# A nanobody against an Up-regulated in Daf-2 domain-containing protein

The surface covered by the nanobody consisted mainly of β-strands and adjoining loops, with aromatic and aliphatic side chains lying among charged ones. It belonged to a bacterial Up-regulated in Daf-2 domain-containing protein.

Target sequence: MTDHTGHVKVENKWGTPIASIFLRHRRGNEESKEESTTFINIPNNEKTENMDFTYTTGAASPFDYWWIKFVTSAGVTFTCKDNFYCSVDSDDNGYVTIKLNGDDEQMYVNFSHSSGCKCSLKKE

Starting nanobody: EVQLVESGGGQVETGGSLRLSCQASGSTSDIDVMAWFRQRPGKEREFVATILMKNGRTTYGSSVKGRFTISRDNAKSTVYLQMNSLKPEDTAVYYCYAFTYYGNSWGQGTQVTVSS

Modelled complex:
């Protein structure tokens, strides 16, 4: 197993400005192996700065779990399920983009080489 | 759980100033962001200002930037909204909002009325 430093940003494709975004990453969904940050004031069609995180590749490596919660400029809060995972692969460059897509209300996790994942976003 | 109480609303003339306060209680160490939203008559609730509790970074809605200032007193878990150069279109119910990992909290709202 090999540890890597990854970099993740959030892209606002929701259709409205987003007032704040809380982003959390965990290895193996363990609280002791988490990174989190809060971004504020993300205009529609814009991206945040990066949050650094650690991911592990190789046999028996833990999964990468992603959790997000955000409030739109209209005060509506959206979130995803707590147990969603989408793991960065050894042939990825460690740059991850999470797209918040308003048209289908999905969170997309995109990697540089490997296939990404998607998860539903629900009003809270 | 976090409870929020707004105060400082009232009636003021165009060009005047008001200062709103929002005191948080309960699990206040869990608060990531404090914010002000407002709801103007016949409109949806809209973003006014935010402050990131970790480092004090602030942002503002375009209609209030340069006129309103959000600030905080971390020792009292309180945020303020200083509203200057008020206009009739600032008439609204102003809501305090707390954003946490565990949940979201809204205050009851405080009415601001700007007369022409």
């Amino acid at each position: 197993m090999t540890d890597h430093t990854g970099h993740v940003k959030v892209e606002n494709k929701w259709g409205t400005p987003i007032a704040s975004i809380f982003l959390r990453h965990r290895r193996g969904n363990e609280e002791s192996k988490e990174e989190s940050t809060t971004f504020i004031n993300i205009p529609n069609n814009e991206k945040t700065e990066n949050m650094d995180f650690t991911y592990t590749t190789g046999a028996a490596s833990p999964f990468d779990y992603w959790w997000i919660k955000f409030v739109t400029s209209a005060g509506v809060t959206f979130t995803c399920k707590d147990n969603f995972y989408c793991s960065v692969d050894s042939d990825d460059n460690g740059y991850v983009t999470i797209k918040l897509n308003g048209d289908d209300e999905q969170m997309y996790v995109n990697f540089s080489h490997s296939s990404g994942c998607k998860c539903s976003l629900k009003k809270e | 759980e976090v409870q929020l109480v707004e105060s400082g609303g009232g009636q003021v003339e165009t060009g005047g100033s008001l200062r709103l306060s929002c005191q948080a209680s309960g699990s206040t160490s869990d608060i990531d962001v404090m914010a002000w939203f407002r709801q103007r008559p016949g409109k949806e609730r809209e973003f006014v200002a935010t402050i990131l509790m970790k480092n004090g970074r602030t942002t503002y809605g375009s209609s209030v930037k340069g006129r309103f200032t959000i600030s905080r007193d971390n020792a009292k878990s309180t945020v303020y909204l200083q509203m200057n150069s008020l206009k009739p279109e600032d008439t609204a119910v102003y809501y305090c909002y707390a954003f946490t990992y565990y949940g979201n909290s809204w205050g009851q709202g405080t009415q601001v009325t700007v007369s022409s």

All structures and binding outcomes here were computed predictions, and none was measured. Residues are numbered sequentially along each chain, without an antibody numbering scheme. Each trial altered the current lead, which at first was the starting nanobody.

## Trial 1: leucine in place of Thr59

With leucine in place of Thr59 in CDR2, the nanobody scored below the current lead. Threonine had rested against the target's Ile40 and Asn41. The variant could not be placed reliably, but a longer, wholly nonpolar side chain may have suited that partly polar spot poorly.

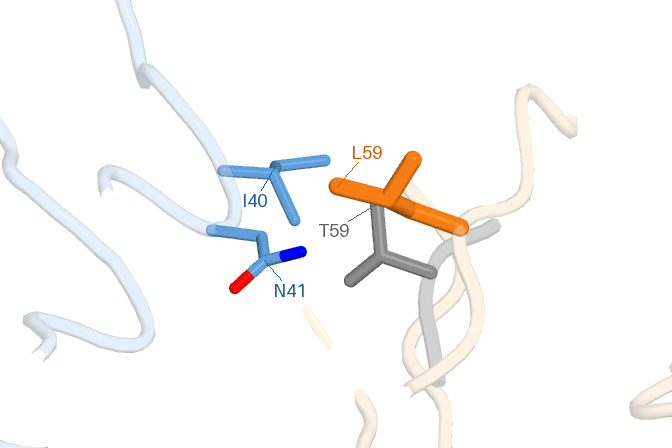
Leucine in place of Thr59 near target Ile40 and Asn41, with the old side chain gray, the new one orange and target residues blue. In every panel, a dashed line is a polar contact in that particular model; the text goes by what most predictions agree on, which may be fewer bonds.

## Trial 2: glutamine in place of Thr59, arginine in place of Tyr97

Glutamine at 59 and arginine at 97 together brought a large predicted loss. Tyr97, in CDR3, had packed against the target's Val71 and hydrogen-bonded to its Thr77, a dual role that a flexible cation might fill badly. No dependable pose emerged, and the two effects could not be separated.

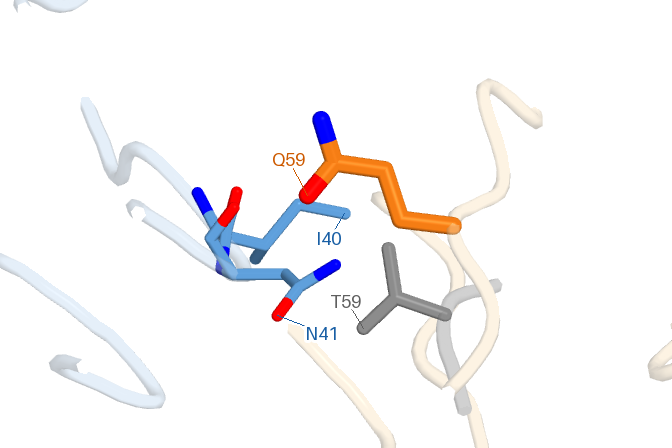
Glutamine in place of Thr59, with target Ile40 and Asn41.

## Trial 3: phenylalanine in place of Val33, leucine in place of Thr59

Combining phenylalanine at 33 with leucine at 59 scored far below the current lead. Val33, in CDR1, had only grazed the target's Ser20, Thr38 and Ile40. Leucine alone had cost less, so the ring probably added to the damage, although the pose was too uncertain to show how.

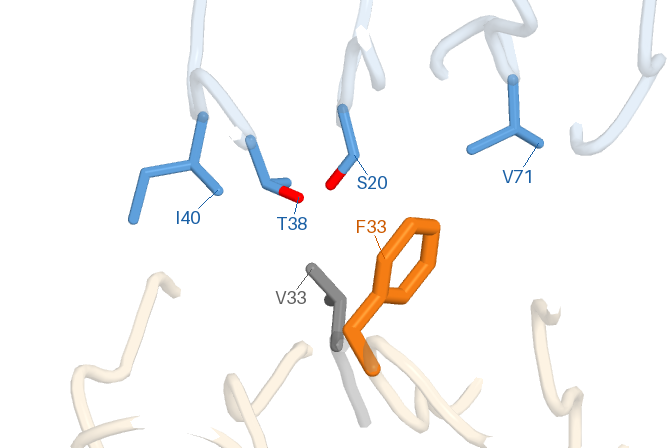
Phenylalanine in place of Val33, with target Ser20, Thr38, Ile40 and Val71.

## Trial 4: tryptophan in place of Phe99

Tryptophan at CDR3 position 99 caused a large predicted loss. Phenylalanine had nestled among the target's Phe22, Lys69, Phe70 and Val71. The bigger indole may not have fitted, though no reliable complex was available to confirm this.

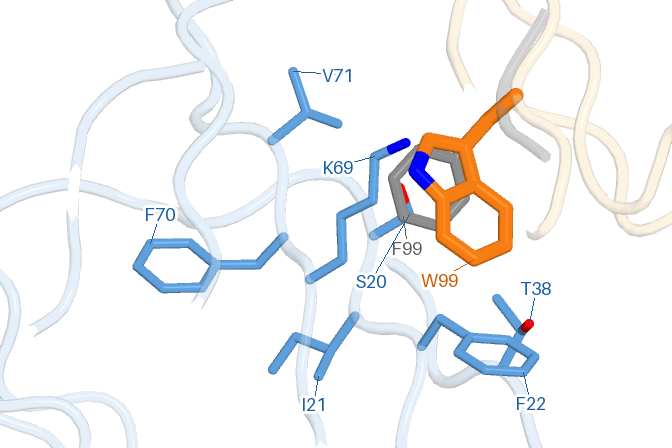
Tryptophan in place of Phe99, with target residues including Phe22, Lys69, Phe70 and Val71.

## Trial 5: tryptophan in place of Asn104

The variant with tryptophan at CDR3 position 104 scored below the current lead. Asparagine had hydrogen-bonded to the target's Thr77 and Glu124. The new binding mode was uncertain, but a bulky ring would be unlikely to preserve both bonds.

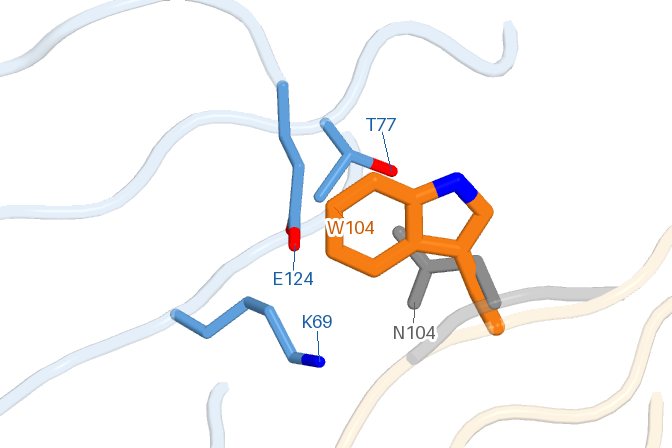
Tryptophan in place of Asn104, laid onto the earlier design's pose, with target Lys69, Thr77 and Glu124.

## Trial 6: proline in place of Gly103

Proline at CDR3 position 103 produced a large predicted gain, and this design became the current lead. Like glycine, it hardly met the target's Lys69. Nearby, however, the binder's Phe99 gained contact with target Ile21, and its Asn104 formed a hydrogen bond to Lys69. Removing a flexible glycine may have settled the loop into a better fit.

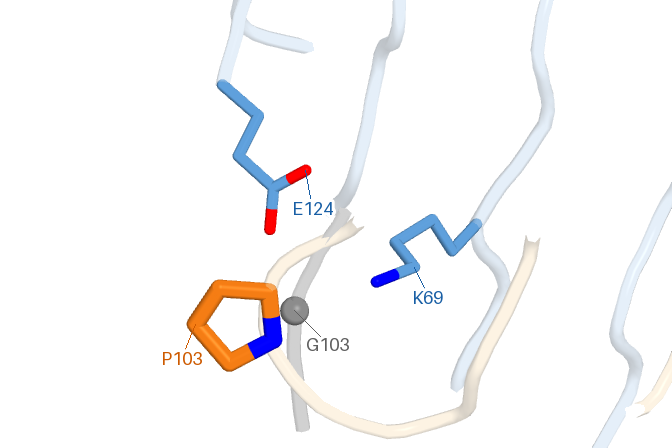
Proline in place of Gly103, with target Lys69 and Glu124.

## Trial 7: aspartate in place of Tyr102

Aspartate at CDR3 position 102 scored about level with the current lead and was not kept. Both residues hydrogen-bonded to the target's Lys69 through their backbone, which probably explains why the side chain mattered little.

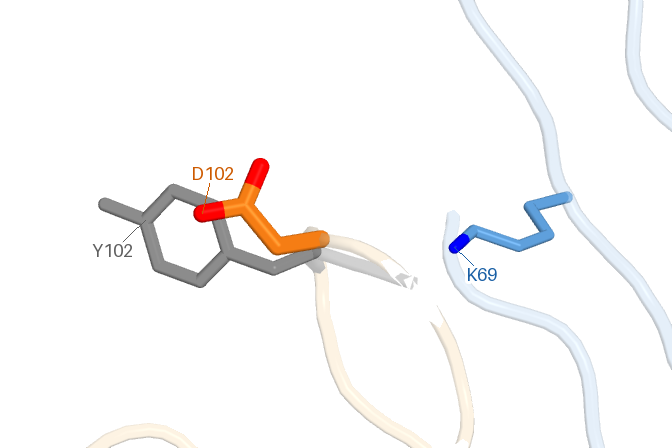
Aspartate in place of Tyr102, with target Lys69.

## Trial 8: phenylalanine in place of Tyr101

A predicted loss followed when phenylalanine took CDR3 position 101. The ring still lay against the target's Phe22 and Trp67, and the backbone bond to Lys69 survived. Without the hydroxyl, though, the hydrogen bond to target Arg24 disappeared, suggesting that this position benefited from a polar tip.

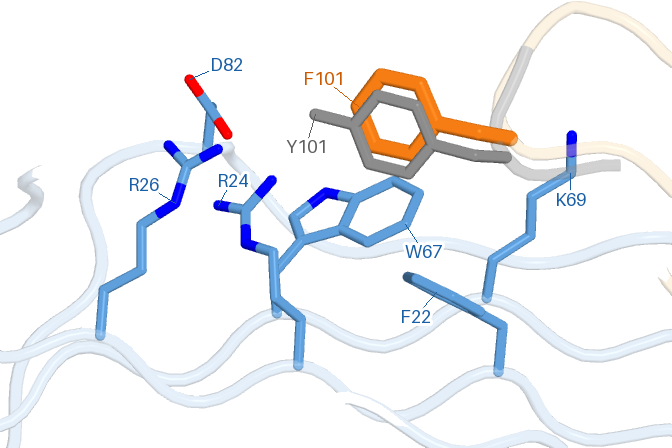
Phenylalanine in place of Tyr101, with target residues including Phe22, Arg24, Trp67 and Lys69.

## Trial 9: leucine in place of Asp32

Leucine at CDR1 position 32 scored above the current lead and was carried forward. Aspartate had leaned on the target's Thr38, whereas leucine reached its Phe22. An exposed aromatic ring was plausibly better served by a hydrocarbon neighbor than by a carboxylate.

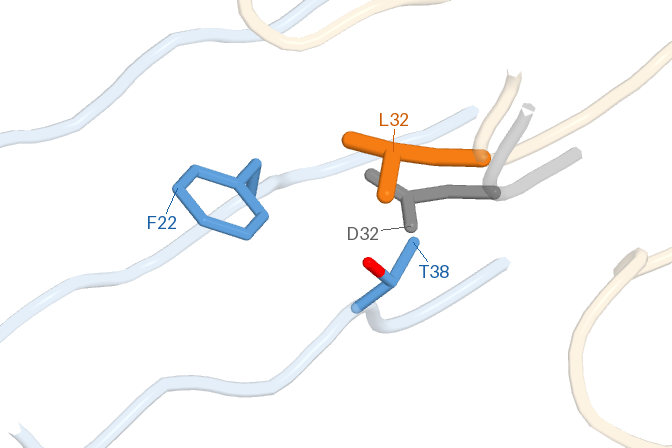
Leucine in place of Asp32, with target Phe22 and Thr38.

## Trial 10: phenylalanine in place of Leu52

Putting phenylalanine at CDR2 position 52 led to a large predicted loss. Leucine had touched the target's Thr38 and Ile40, but the ring kept only Thr38. The binder's Arg57, Thr59 and Phe99 also lost contact with target Ile40, Asn41 and Ile21, respectively, as though the added bulk had shifted the nanobody.

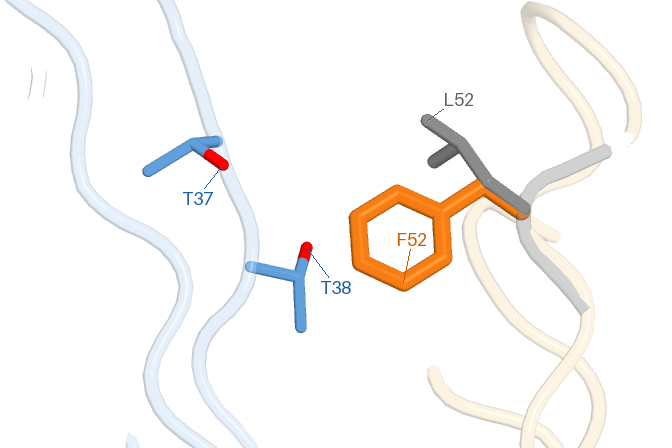
Phenylalanine in place of Leu52, with the old binder laid onto the new pose beside target Thr37 and Thr38.

## Trial 11: tyrosines in place of Val33 and Thr100

With tyrosine at both 33 and 100, the design scored far below the current lead. Tyr33 exchanged valine's contact with target Ile40 for packing on Ser20 and Thr38 and a hydrogen bond to Ser20. Tyr100, in CDR3, retained the backbone bond to Lys69. Meanwhile the binder's Phe99 lost target Ser20, Ile21 and Phe70, so one or both new rings may have dislodged it.

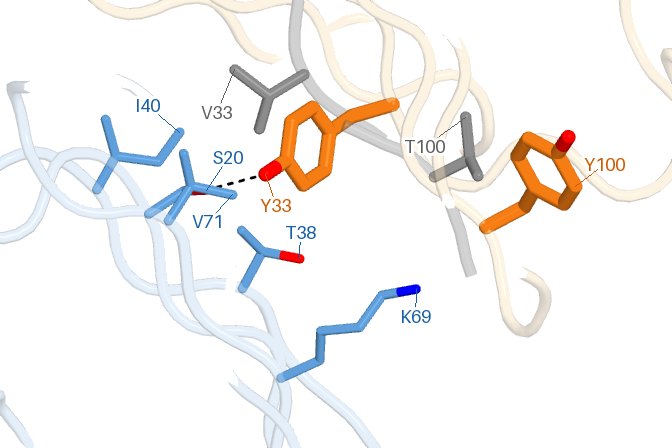
Tyrosines in place of Val33 and Thr100, with target Ser20, Thr38, Ile40, Lys69 and Val71.

## Trial 12: aspartate in place of Leu32, lysine in place of Arg57

Restoring aspartate at 32 while placing lysine at CDR2 position 57 gave a predicted loss. Lysine packed against the target's Ile40 as arginine had, but aspartate only brushed its Phe22 and Thr38. Given trial 9, losing the leucine was the likelier cause.

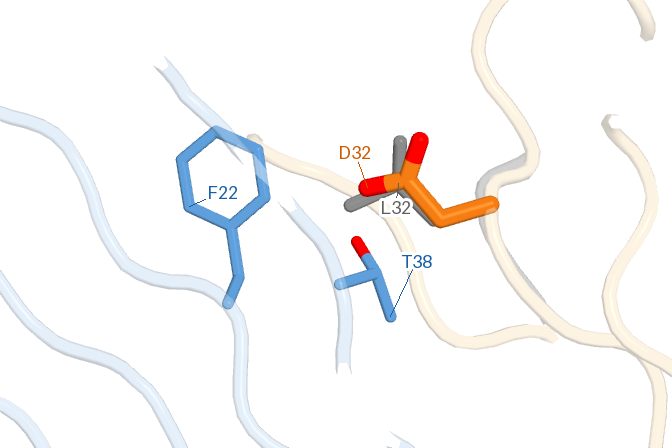
Aspartate in place of Leu32, with target Phe22 and Thr38.

## Trial 13: asparagine in place of Phe99

Asparagine at 99 scored far below the current lead. Phenylalanine had by then spanned the target's Ser20 to Phe22 and Lys69 to Val71. The variant had no trustworthy pose, and a small polar amide presumably could not cover that patch. Both a larger and a smaller residue had now fared poorly here.

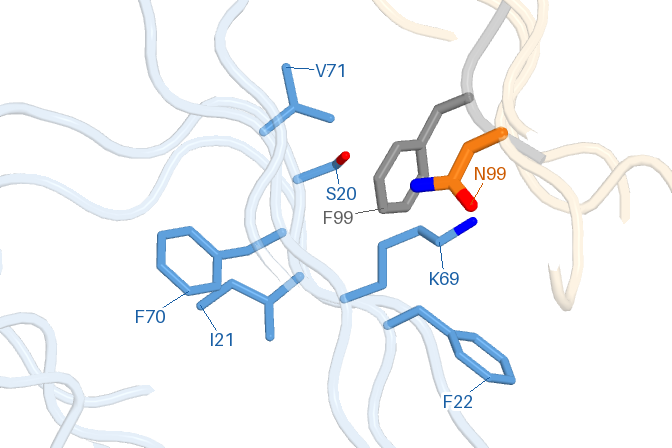
Asparagine in place of Phe99, with target Ser20, Ile21, Phe22, Lys69, Phe70 and Val71.

## Trial 14: isoleucine in place of Tyr102, lysine in place of Pro103

Isoleucine at 102 with lysine at 103 left the prediction essentially unchanged, and the current lead stayed. The backbone bond from 102 to the target's Lys69 persisted, while Lys103, like proline, made only glancing contact. The gain in trial 6 may therefore have owed more to removing glycine than to proline's ring.

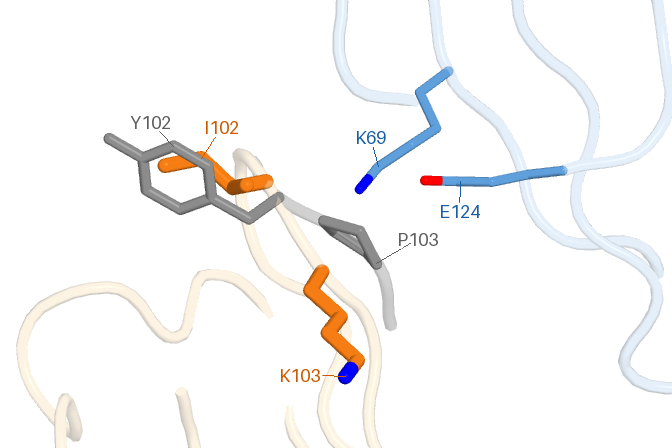
Isoleucine in place of Tyr102 and lysine in place of Pro103, with target Lys69 and Glu124.

## Trial 15: arginine in place of Tyr101, aspartate in place of Asn104

Arginine at 101 and aspartate at 104 yielded a predicted gain, and both entered the current lead. Arg101 stayed against the target's Phe22, giving up Trp67 and the hydrogen bond to Arg24 but forming a salt bridge with Glu34. Asp104 turned the hydrogen bond with target Lys69 into a salt bridge and kept the bond to Thr77.

There were costs: Arg101 lay near the target's positive Arg24 and Arg26, Asp104 lay near its negative Glu124, and the binder's Tyr97 lost its bond to Thr77. The salt bridges apparently outweighed these, though neither replacement was tested alone.

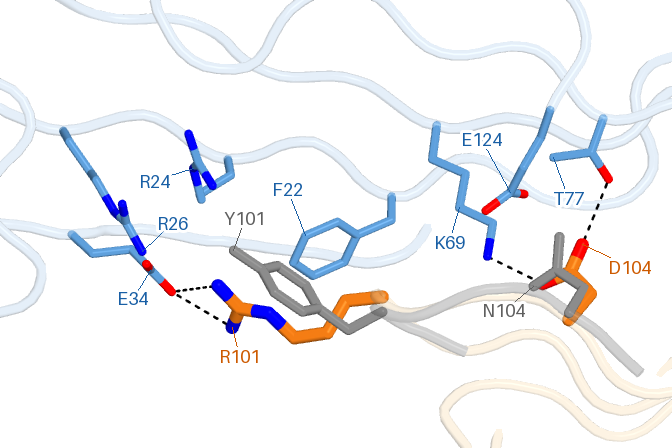
Arginine in place of Tyr101 and aspartate in place of Asn104, with target Phe22, Arg24, Arg26, Glu34, Lys69, Thr77 and Glu124.

## Trial 16: aspartate in place of Leu32, lysine in place of Tyr102

The pairing of aspartate at 32 and lysine at 102 scored below the current lead. Aspartate packed and hydrogen-bonded with the target's Thr38, leaving Phe22, while Lys102 kept the backbone bond to Lys69. The binder's Arg101 no longer lay close to target Arg24 and Arg26, but this evidently did not compensate for the probable cost of losing leucine.

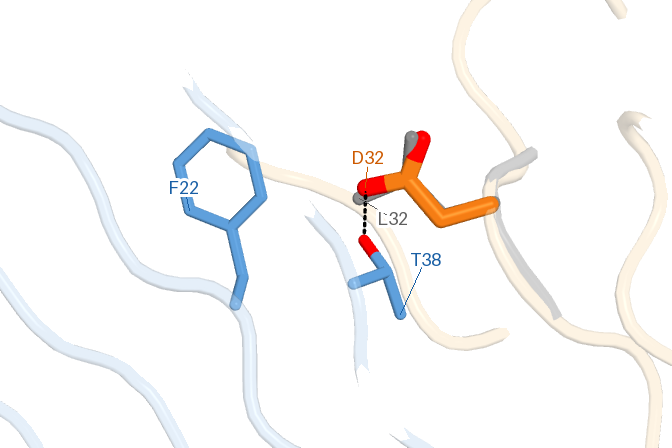
Aspartate in place of Leu32, with target Phe22 and Thr38.

## The final design and what the target favored

The design from trial 15 was the best overall. It carried Leu32, Arg101, Pro103 and Asp104 and scored far above the starting nanobody, with a confidently modelled interface.

Final nanobody: EVQLVESGGGQVETGGSLRLSCQASGSTSDILVMAWFRQRPGKEREFVATILMKNGRTTYGSSVKGRFTISRDNAKSTVYLQMNSLKPEDTAVYYCYAFTRYPDSWGQGTQVTVSS

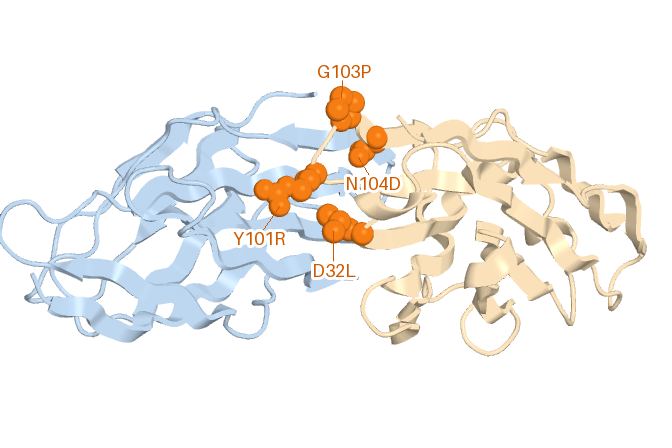
The final complex, with the target pale blue, the binder pale orange and the side chains that differ from the start as orange spheres.

The predictions favored phenylalanine at binder position 99, seated between the target's Phe22 and Val71, with leucine at 32 also covering Phe22. Around the target's Thr38 and Ile40, they favored the modestly sized Val33, Leu52 and Thr59. Framework Phe37, Phe47 and Trp106 covered the target's Ser73 to Gly75 turn, although their importance was untested.

At binder positions 101 and 104, the models preferred polar groups with partners, best of all arginine and aspartate together, facing target Glu34 and Lys69. Position 102 bonded through its backbone and tolerated varied side chains, while 103 did better with proline than with glycine.

The changes to avoid, on these predictions, were bulky rings at 33, 52 and 104, a larger or a small polar residue at 99, a purely nonpolar ring at 101, longer side chains at 59 and a return to aspartate at 32.